Shaping a nanobody against a Bacteroidales amidase

A site made of helices lying beside a beta strand poses a double chemical problem: nonpolar side chains need covering, while exposed backbone groups need hydrogen-bond partners once water is displaced. Here that site belongs to an N-acetylmuramoyl-L-alanine amidase from Bacteroidales, and the binder is a nanobody.

Target sequence: MTYDNISSQYQNYRRIALIVVHCSATRADRSFPVEALRRCHVQERGFADIGYHFYITRDGITHVCRPIDHIGAHARCFNDHSIGVCYEGGLDEQGQPADTRTMEQKIALIALLRQLRLDYPEARIAGHNELSTNVHKACPCFKASREYKDL

Starting nanobody: EVQLVESGGGVVQPGRSLRLSCAASGFSISDDEMHWVRQAPGKGLEWIGNINSGGSTKYNPSLKSLVTISRDDSTNTLYLQMNSLRAEDTAIYYCARLRLSSSNGVLIRVYSWGKGTLVTVSS

Predicted structure:
């Protein structure tokens, strides 16, 4: 029985070259729990499942969502070779784009992204706004490729 | 109750070494993945490395030659050895515990972390 790494069970059925960081584009003073995210993506958007593979709520808890071996629905043109990681927030109390990450979310992001880099050493980390088709977006409201360059 | 208490920080001259401790209670550190992270003034969090339940370590590539993570299961204590300290190593250093669990049928990753210990590298 293999107990080393849950990602090894998938044996890279799809090549992962990219890890994309998102925010939910929700206000930091409001709750957007995983159940609401699921309702938004499945019932309102018509996705088969939550579009992200991981969702990190403001308390720093990382929810495992879409299985890694399934293609996500989080970054047009990039879904088939990427993992989507989303943190709850991205809008300040006035509804403006801002880096609203809590300290708990920052710790959870570093730890999760480091594990993904170990599992997928060829995958680069980028923010949604750093992808060529998305340069005008604010999401994830910080420069992920710079912040996580040493993971 | 899970507690993590970092200690061993202080003011140290450049080029010196320092060992930080993280005393854990409420769980056995040999059962979970443990991490060291740091935050320099005005900077984001920087991952230093981890040690998994099997004792295998991984490190931030930019720090790999300067740091060593170890643990003592008999005292339930995690360690960070830092060598050849530089001014840019001035930071608050935190240890963190990762636990995998579930909530409402959804797998979750839950981190516990301490208050941190300040290291100031200054002549």
């Amino acid at each position: 029985m293999t107990y080393d790494n849950i990602s090894s069970q998938y044996q890279n059925y799809r090549r992962i070259a990219l890890i994309v960081v998102h925010c939910s584009a929700t206000r930091a003073d409001r709750s957007f729990p995983v159940e609401a995210l699921r309702r938004c993506h499945v019932q309102e958007r018509g996705f088969a499942d939550i579009g992200y593979h991981f969702y990190i709520t403001r308390d720093g808890i990382t929810h495992v969502c879409r299985p890694i071996d399934h293609i996500g629905a989080h970054a047009r043109c990039f879904n088939d070779h990427s993992i989507g990681v989303c943190y709850e927030g991205g809008l300040d109390e006035q509804g403006q784009p801002a880096d609203t990450r809590t300290m708990e979310q920052k710790i959870a992001l570093i730890a999760l992204l480091r594990q993904l880099r170990l599992d997928y050493p060829e995958a680069r980390i980028a923010g949604h706004n750093e992808l060529s088709t998305n340069v005008h977006k604010a999401c994830p409201c910080f420069k992920a490729s710079r912040e996580y360059k040493d993971l | 109750e899970v507690q993590l208490v970092e200690s061993g920080g202080g003011v140290v001259q450049p080029g010196r070494s320092l060992r930080l401790s993280c005393a854990a209670s409420g769980f056995s550190i040999s059962d979970d993945e443990m991490h060291w992270v740091r935050q320099a003034p005005g900077k984001g969090l920087e991952w230093i490395g981890n040690i998994n339940s099997g004792g295998s370590t991984k490190y931030n590539p930019s720090l790999k030659s300067l740091v060593t993570i170890s643990r003592d299961d008999s005292t339930n204590t995690l360690y960070l050895q830092m060598n050849s300290l530089r001014a840019e190593d001035t930071a608050i250093y935190y240890c963190a515990r990762l636990r995998l669990s579930s909530s409402n049928g959804v797998l979750i990753r839950v981190y516990s972390w301490g208050k941190g210990t300040l290291v100031t590298v200054s002549s």

All structures and effects on binding are computed predictions, and none is measured. Numbering runs sequentially along each chain, without an antibody scheme. Each trial modifies the baseline, the best design so far.

Problem 1. Binder L107, in CDR3, lies against target V64 and shares a backbone hydrogen bond with it. Is L107->Y expected to increase affinity?

Solution. No; a decrease is expected, and leucine stays. The variant cannot be placed reliably on the target, perhaps because the aromatic ring is too bulky here.

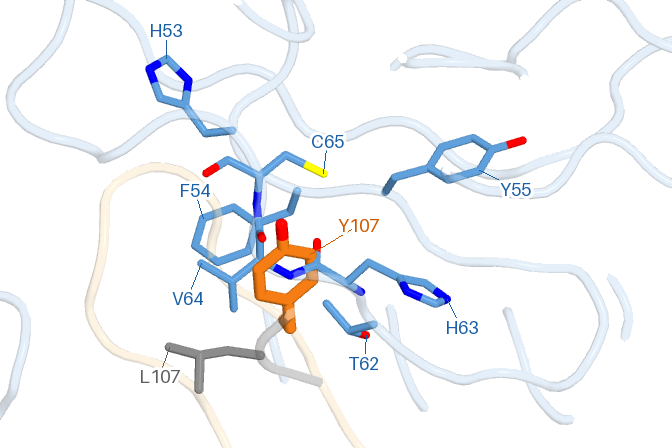
L107->Y overlaid on the earlier pose near target F54, T62 and V64, with the old side chain gray, the new one orange and target residues blue. Only one of the repeated predictions is pictured each time, with dashes for its possible hydrogen bonds; the text counts only contacts that most of the models share.

Problem 2. L107->S puts a small polar side chain at the same position beside target V64. Determine whether predicted binding matches, exceeds or falls short of the baseline.

Solution. It roughly matches, and the baseline stands. Serine keeps both the contact and the hydrogen bond, suggesting that in this pose the backbone matters more than leucine's nonpolar bulk.

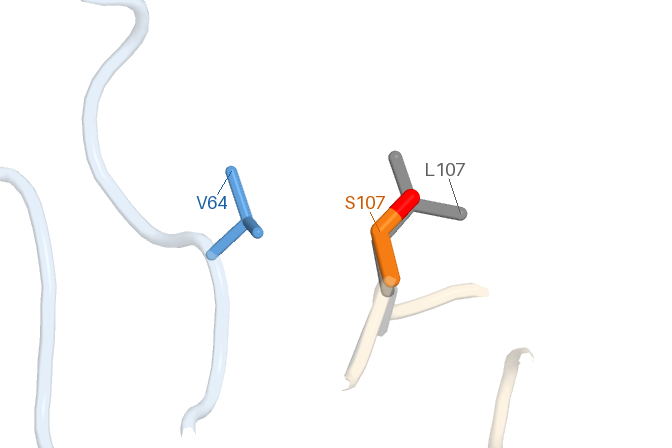
L107->S beside target V64.

Problem 3. Binder R109, in CDR3, forms a backbone hydrogen bond with target T62 and rests against T62 and L112. Does the R109->W variant retain less predicted affinity?

Solution. Yes, it retains less and is dropped. No dependable pose emerges; a rigid indole may not fit where flexible arginine does.

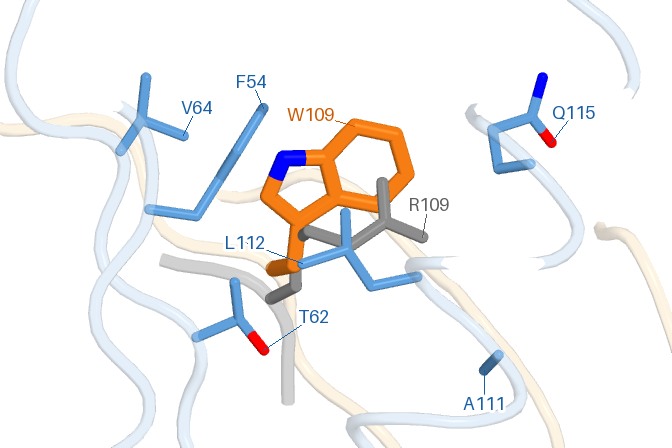
R109->W near target T62, L112 and Q115.

Problem 4. Binder E33 in CDR1 grazes target Q115, binder Y59 in CDR2 has no lasting contact, and binder L107 pairs with target V64. Do E33->A, Y59->M and L107->I together hurt modelled binding?

Solution. Yes, they hurt it, and none is kept. The placement becomes uncertain, and no single replacement can be blamed.

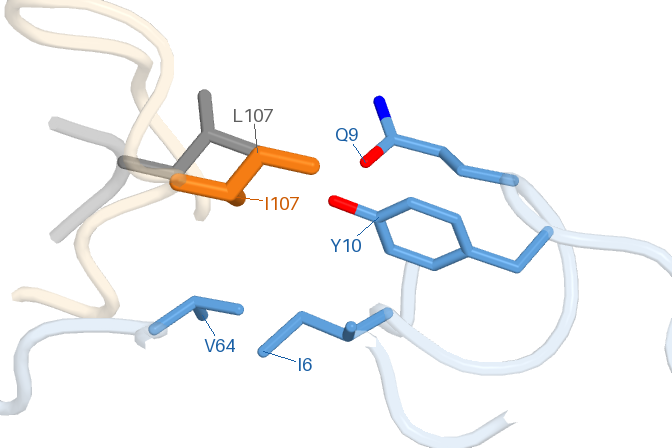
L107->I near target I6, Q9, Y10 and V64.

Problem 5. Binder I108, in CDR3, leans on target strand residues I61 and H63. Is I108->L predicted to improve binding, or to be a liability?

Solution. Neither; it is about neutral, so isoleucine remains. Leucine reaches the same two residues, probably because its size and nonpolar character are so similar.

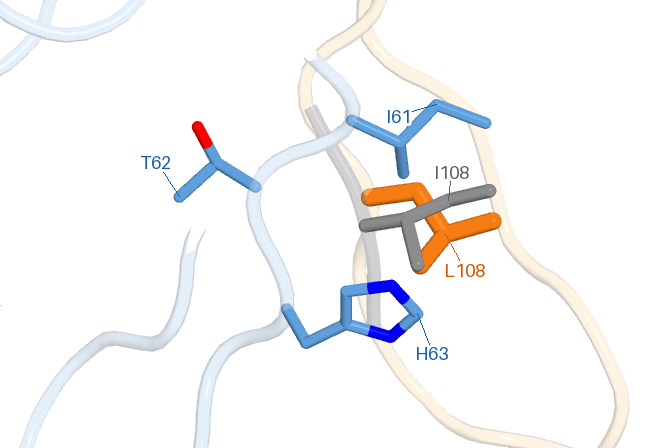
I108->L beside target I61, T62 and H63.

Problem 6. In CDR3, V106 skims target V64, I108 meets target I61 and H63, and R109 meets target T62 and L112. Do V106->I, I108->R and R109->K make a better predicted binder?

Solution. No, a poorer one, which is discarded. It has no trustworthy pose. Putting a charge against nonpolar target I61 may be costly, although this trial does not isolate that replacement.

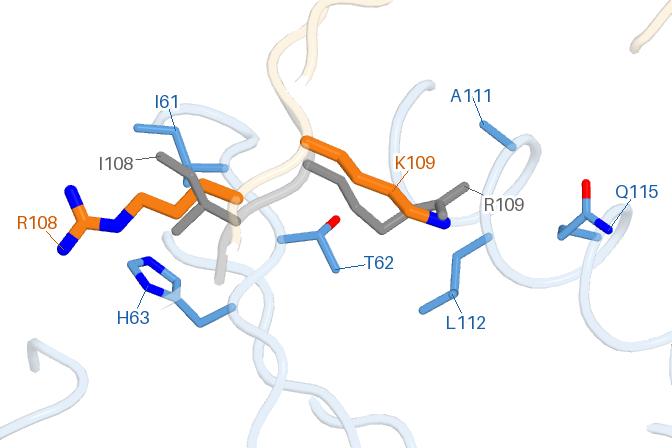
I108->R and R109->K near target I61, T62, H63 and L112.

Problem 7. Binder K58, in CDR2, touches target helix residue L118, while binder L107 pairs with target V64. Are K58->R and L107->Q expected to increase affinity?

Solution. Yes, an increase is expected, and both enter the baseline. Each new residue keeps its predecessor's partner, so the contacts neither explain the gain nor show which replacement supplies it.

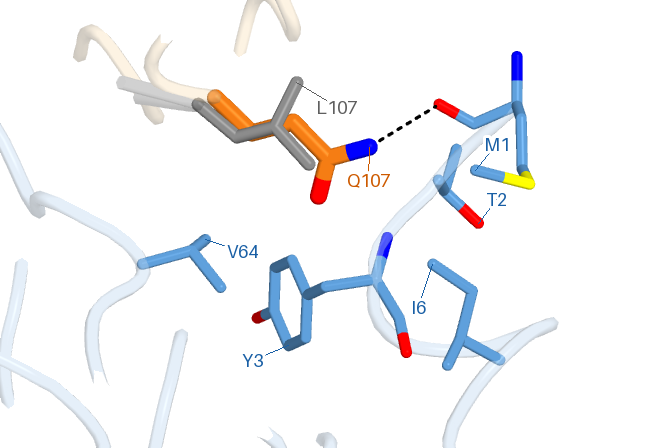
L107->Q near target M1, Y3, I6 and V64.

Problem 8. Binder S102, in CDR3, has no persistent target contact. Determine whether S102->G retains, exceeds or falls short of the baseline's computed binding.

Solution. It falls short and is set aside. The complex is no longer modelled with confidence. Glycine allows extra backbone conformations, so it may alter the loop's preferred shape.

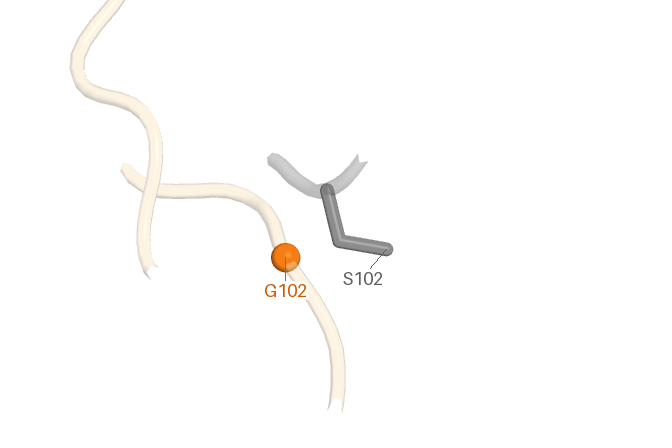
S102->G, with no target residue near enough to draw.

Problem 9. Binder N52, in CDR2, also lacks a regular target partner. Does the N52->G variant retain less predicted affinity?

Solution. No, it retains about the same, and the baseline is unchanged. Glycine makes no lasting contact either, consistent with a position outside the interface.

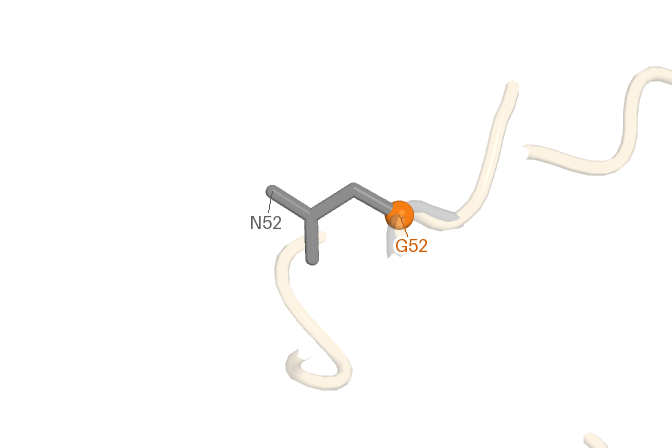
N52->G, with no target residue in drawing range.

Problem 10. Binder S102 and S103 in CDR3 make no stable target contact, and binder Q107 pairs with target V64. Do S102->G, S103->E and Q107->L hurt modelled binding?

Solution. No, they help greatly, and all three join the baseline. The pose shifts. Binder L107 now meets target F54 and hydrogen-bonds to the backbone of target T62, while binder G105 takes over the bond to target V64. Binder I108 leaves target I61 and H63 for T62, A111 and L112, and binder R109 loses its backbone bond. On the helix, target M103 and I107 gain contacts from binder Y94 and A96, respectively.

Binder G102 only brushes target M1, and binder E103 has no steady partner, so the gain probably comes from the loop's new alignment along the strand. No replacement earns sole credit, and S102->G by itself is unfavorable.

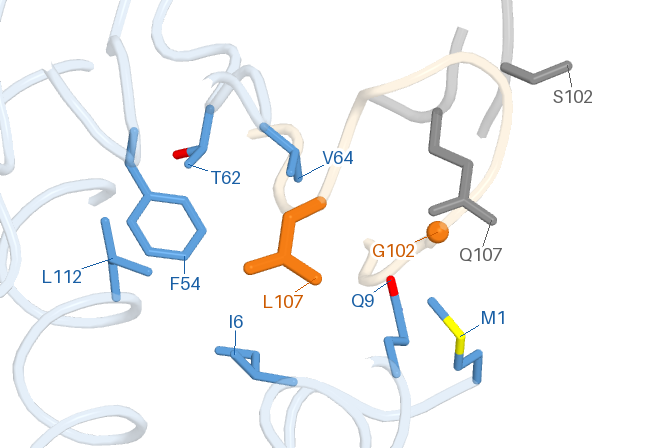
Q107->L and S102->G, with the old binder overlaid on the new pose, near target M1, F54, T62 and V64.

Problem 11. In CDR3, A96 touches target I107, R109 touches target I61, and I108 pairs with target T62 while contacting A111 and L112. Are A96->W, I108->F and R109->T a predicted improvement or a liability?

Solution. They are a liability and are not kept. Binder W96 reaches target I110, but F108 and T109 merely graze target I61 and G60, respectively. Framework L45 and Y94 lose target M103, and L45 also loses target K106. The larger rings may wedge the surfaces apart.

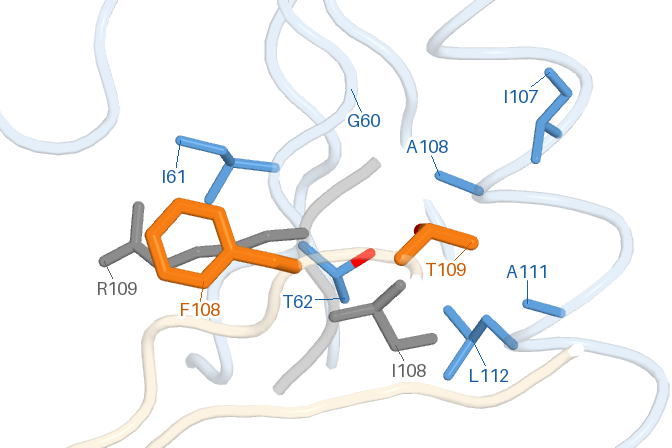
I108->F and R109->T near target G60, I61, T62 and L112.

Problem 12. Binder Y111, in CDR3, touches target I107 and A111 in the starting design but now has no consistent partner. Is the Y111->L version a better predicted binder?

Solution. Yes, it is better and becomes the baseline. Leucine has no consistent partner either, and binder R109 loses target I61, so the contacts leave this gain unexplained.

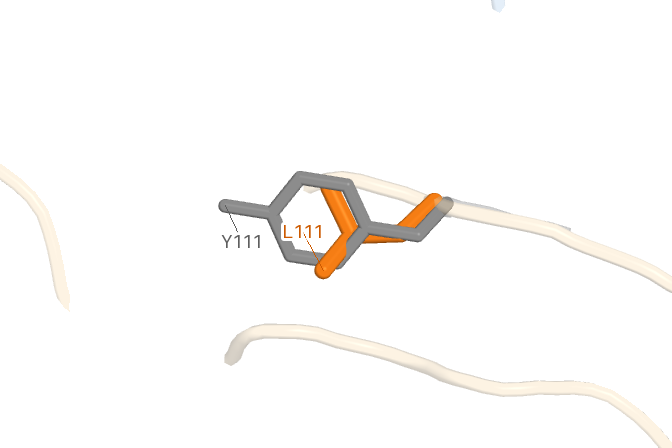
Y111->L, with no target residue close enough to show.

Problem 13. In CDR3, G105 and V110 form backbone hydrogen bonds with target V64 and G60, respectively, and V110 nestles against target E104, I107 and A108. Are G105->V and V110->I expected to increase affinity?

Solution. No; a decrease is expected, and the baseline holds. Binder V105 keeps its bond and binder L107 adds contact with target T62. Binder I110 keeps its neighbors but loses the bond to target G60. Its extra bulk may push the backbone away, though either replacement could be responsible.

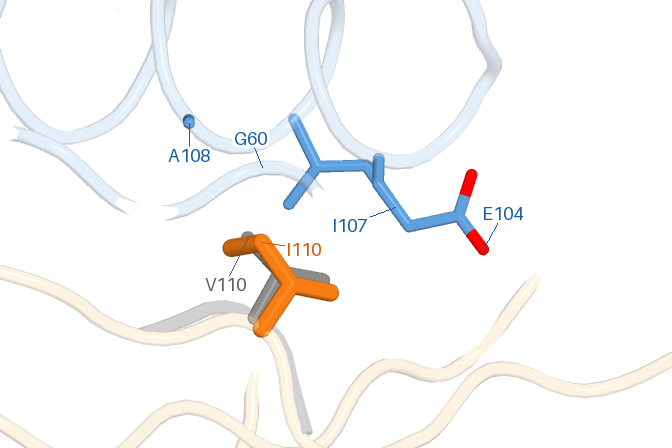
V110->I among target G60, E104, I107 and A108.

Problem 14. Binder N50, in CDR2, has no sustained target contact. Determine whether N50->L retains, exceeds or falls short of the baseline's predicted binding.

Solution. It retains about the same and is not adopted. Leucine reaches target R114 while binder R58 loses target L118, changes that may offset each other.

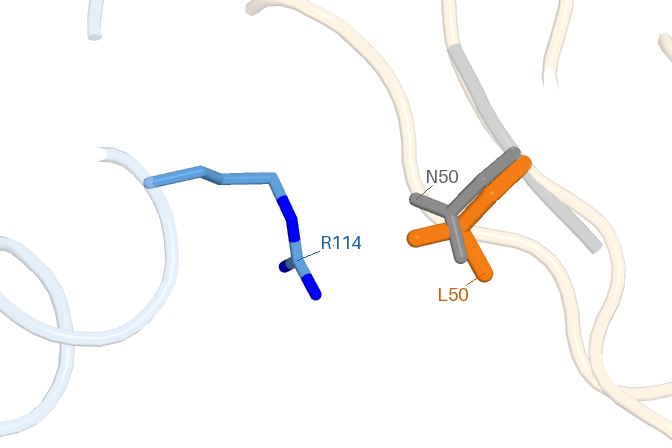
N50->L beside target R114.

Problem 15. Binder V106 touches target I61; binder L107 contacts target M1, T2, Y3, I6 and F54; and binder I108 contacts target Y3, T62, A111 and L112. The latter two also bond to the backbone of target T62. Does a variant with V106->G, L107->K and I108->E retain less predicted affinity?

Solution. Yes, far less, and it is rejected. No credible placement is found. Removing one nonpolar side chain and putting charges in place of two others probably sacrifices packing and makes burial costly.

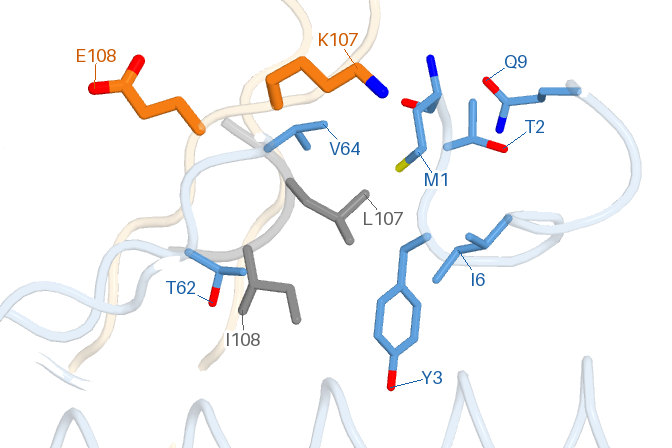
L107->K and I108->E overlaid on the earlier pose near target Y3, I6, T62 and V64.

Problem 16. Binder L100, in CDR3, rests on target Y3. Does L100->M hurt modelled binding?

Solution. No, it is essentially unchanged, and leucine stays. Methionine just brushes target M1, binder L107 loses target M1 and T2, and binder I108 loses target Y3. These contacts at the target's N-terminus therefore seem to contribute little.

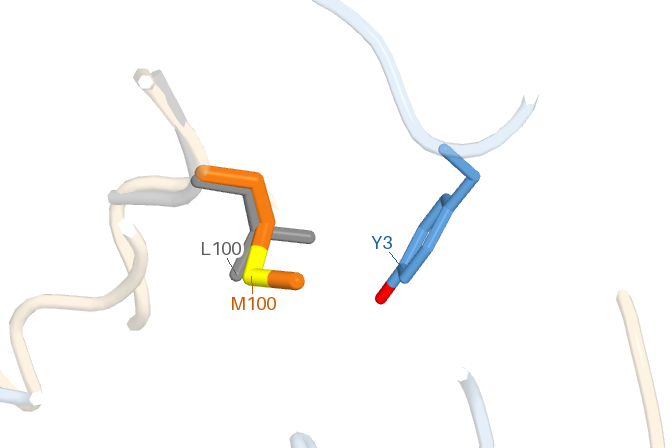
L100->M beside target Y3.

The best design overall comes from trial 12 and is predicted to bind far better than the start. It carries K58->R, S102->G, S103->E and Y111->L, with position 107 returned to leucine.

Final nanobody: EVQLVESGGGVVQPGRSLRLSCAASGFSISDDEMHWVRQAPGKGLEWIGNINSGGSTRYNPSLKSLVTISRDDSTNTLYLQMNSLRAEDTAIYYCARLRLSGENGVLIRVLSWGKGTLVTVSS

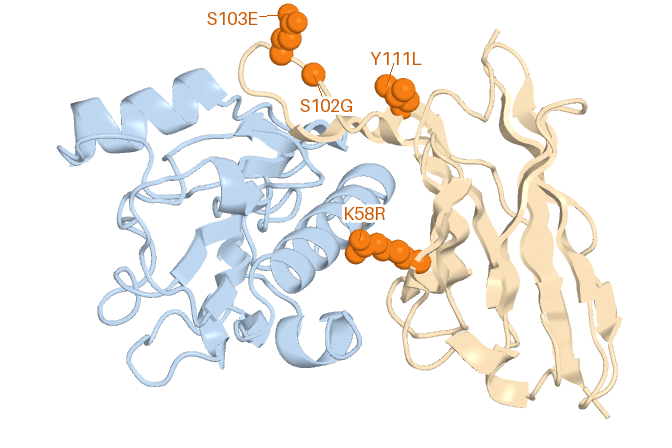
The final complex, with the target pale blue, the binder pale orange and side chains that differ from the start as orange spheres.

The predictions favor a CDR3 that pairs its backbone with the target strand: binder G105 with target V64, binder L107 and I108 with target T62, and binder V110 with target G60. In this pose they favor moderately sized aliphatic side chains, with binder L107 against target I6 and F54, binder I108 against target A111 and L112, and binder V110 against target I107 and A108. Nonpolar and aromatic binder residues L45, W47, Y94, A96, L98 and W113 cover the target helix around M103, I107 and I110.

Away from the main contacts, the predictions favor binder L111, and G102 with E103 in the company of L107. They disfavor tyrosine at binder 107 and tryptophan at 109 in the starting pose. On the evidence of combined replacements, they also argue against added bulk at binder 96, 105, 108 or 110, and against charges at 107 and 108.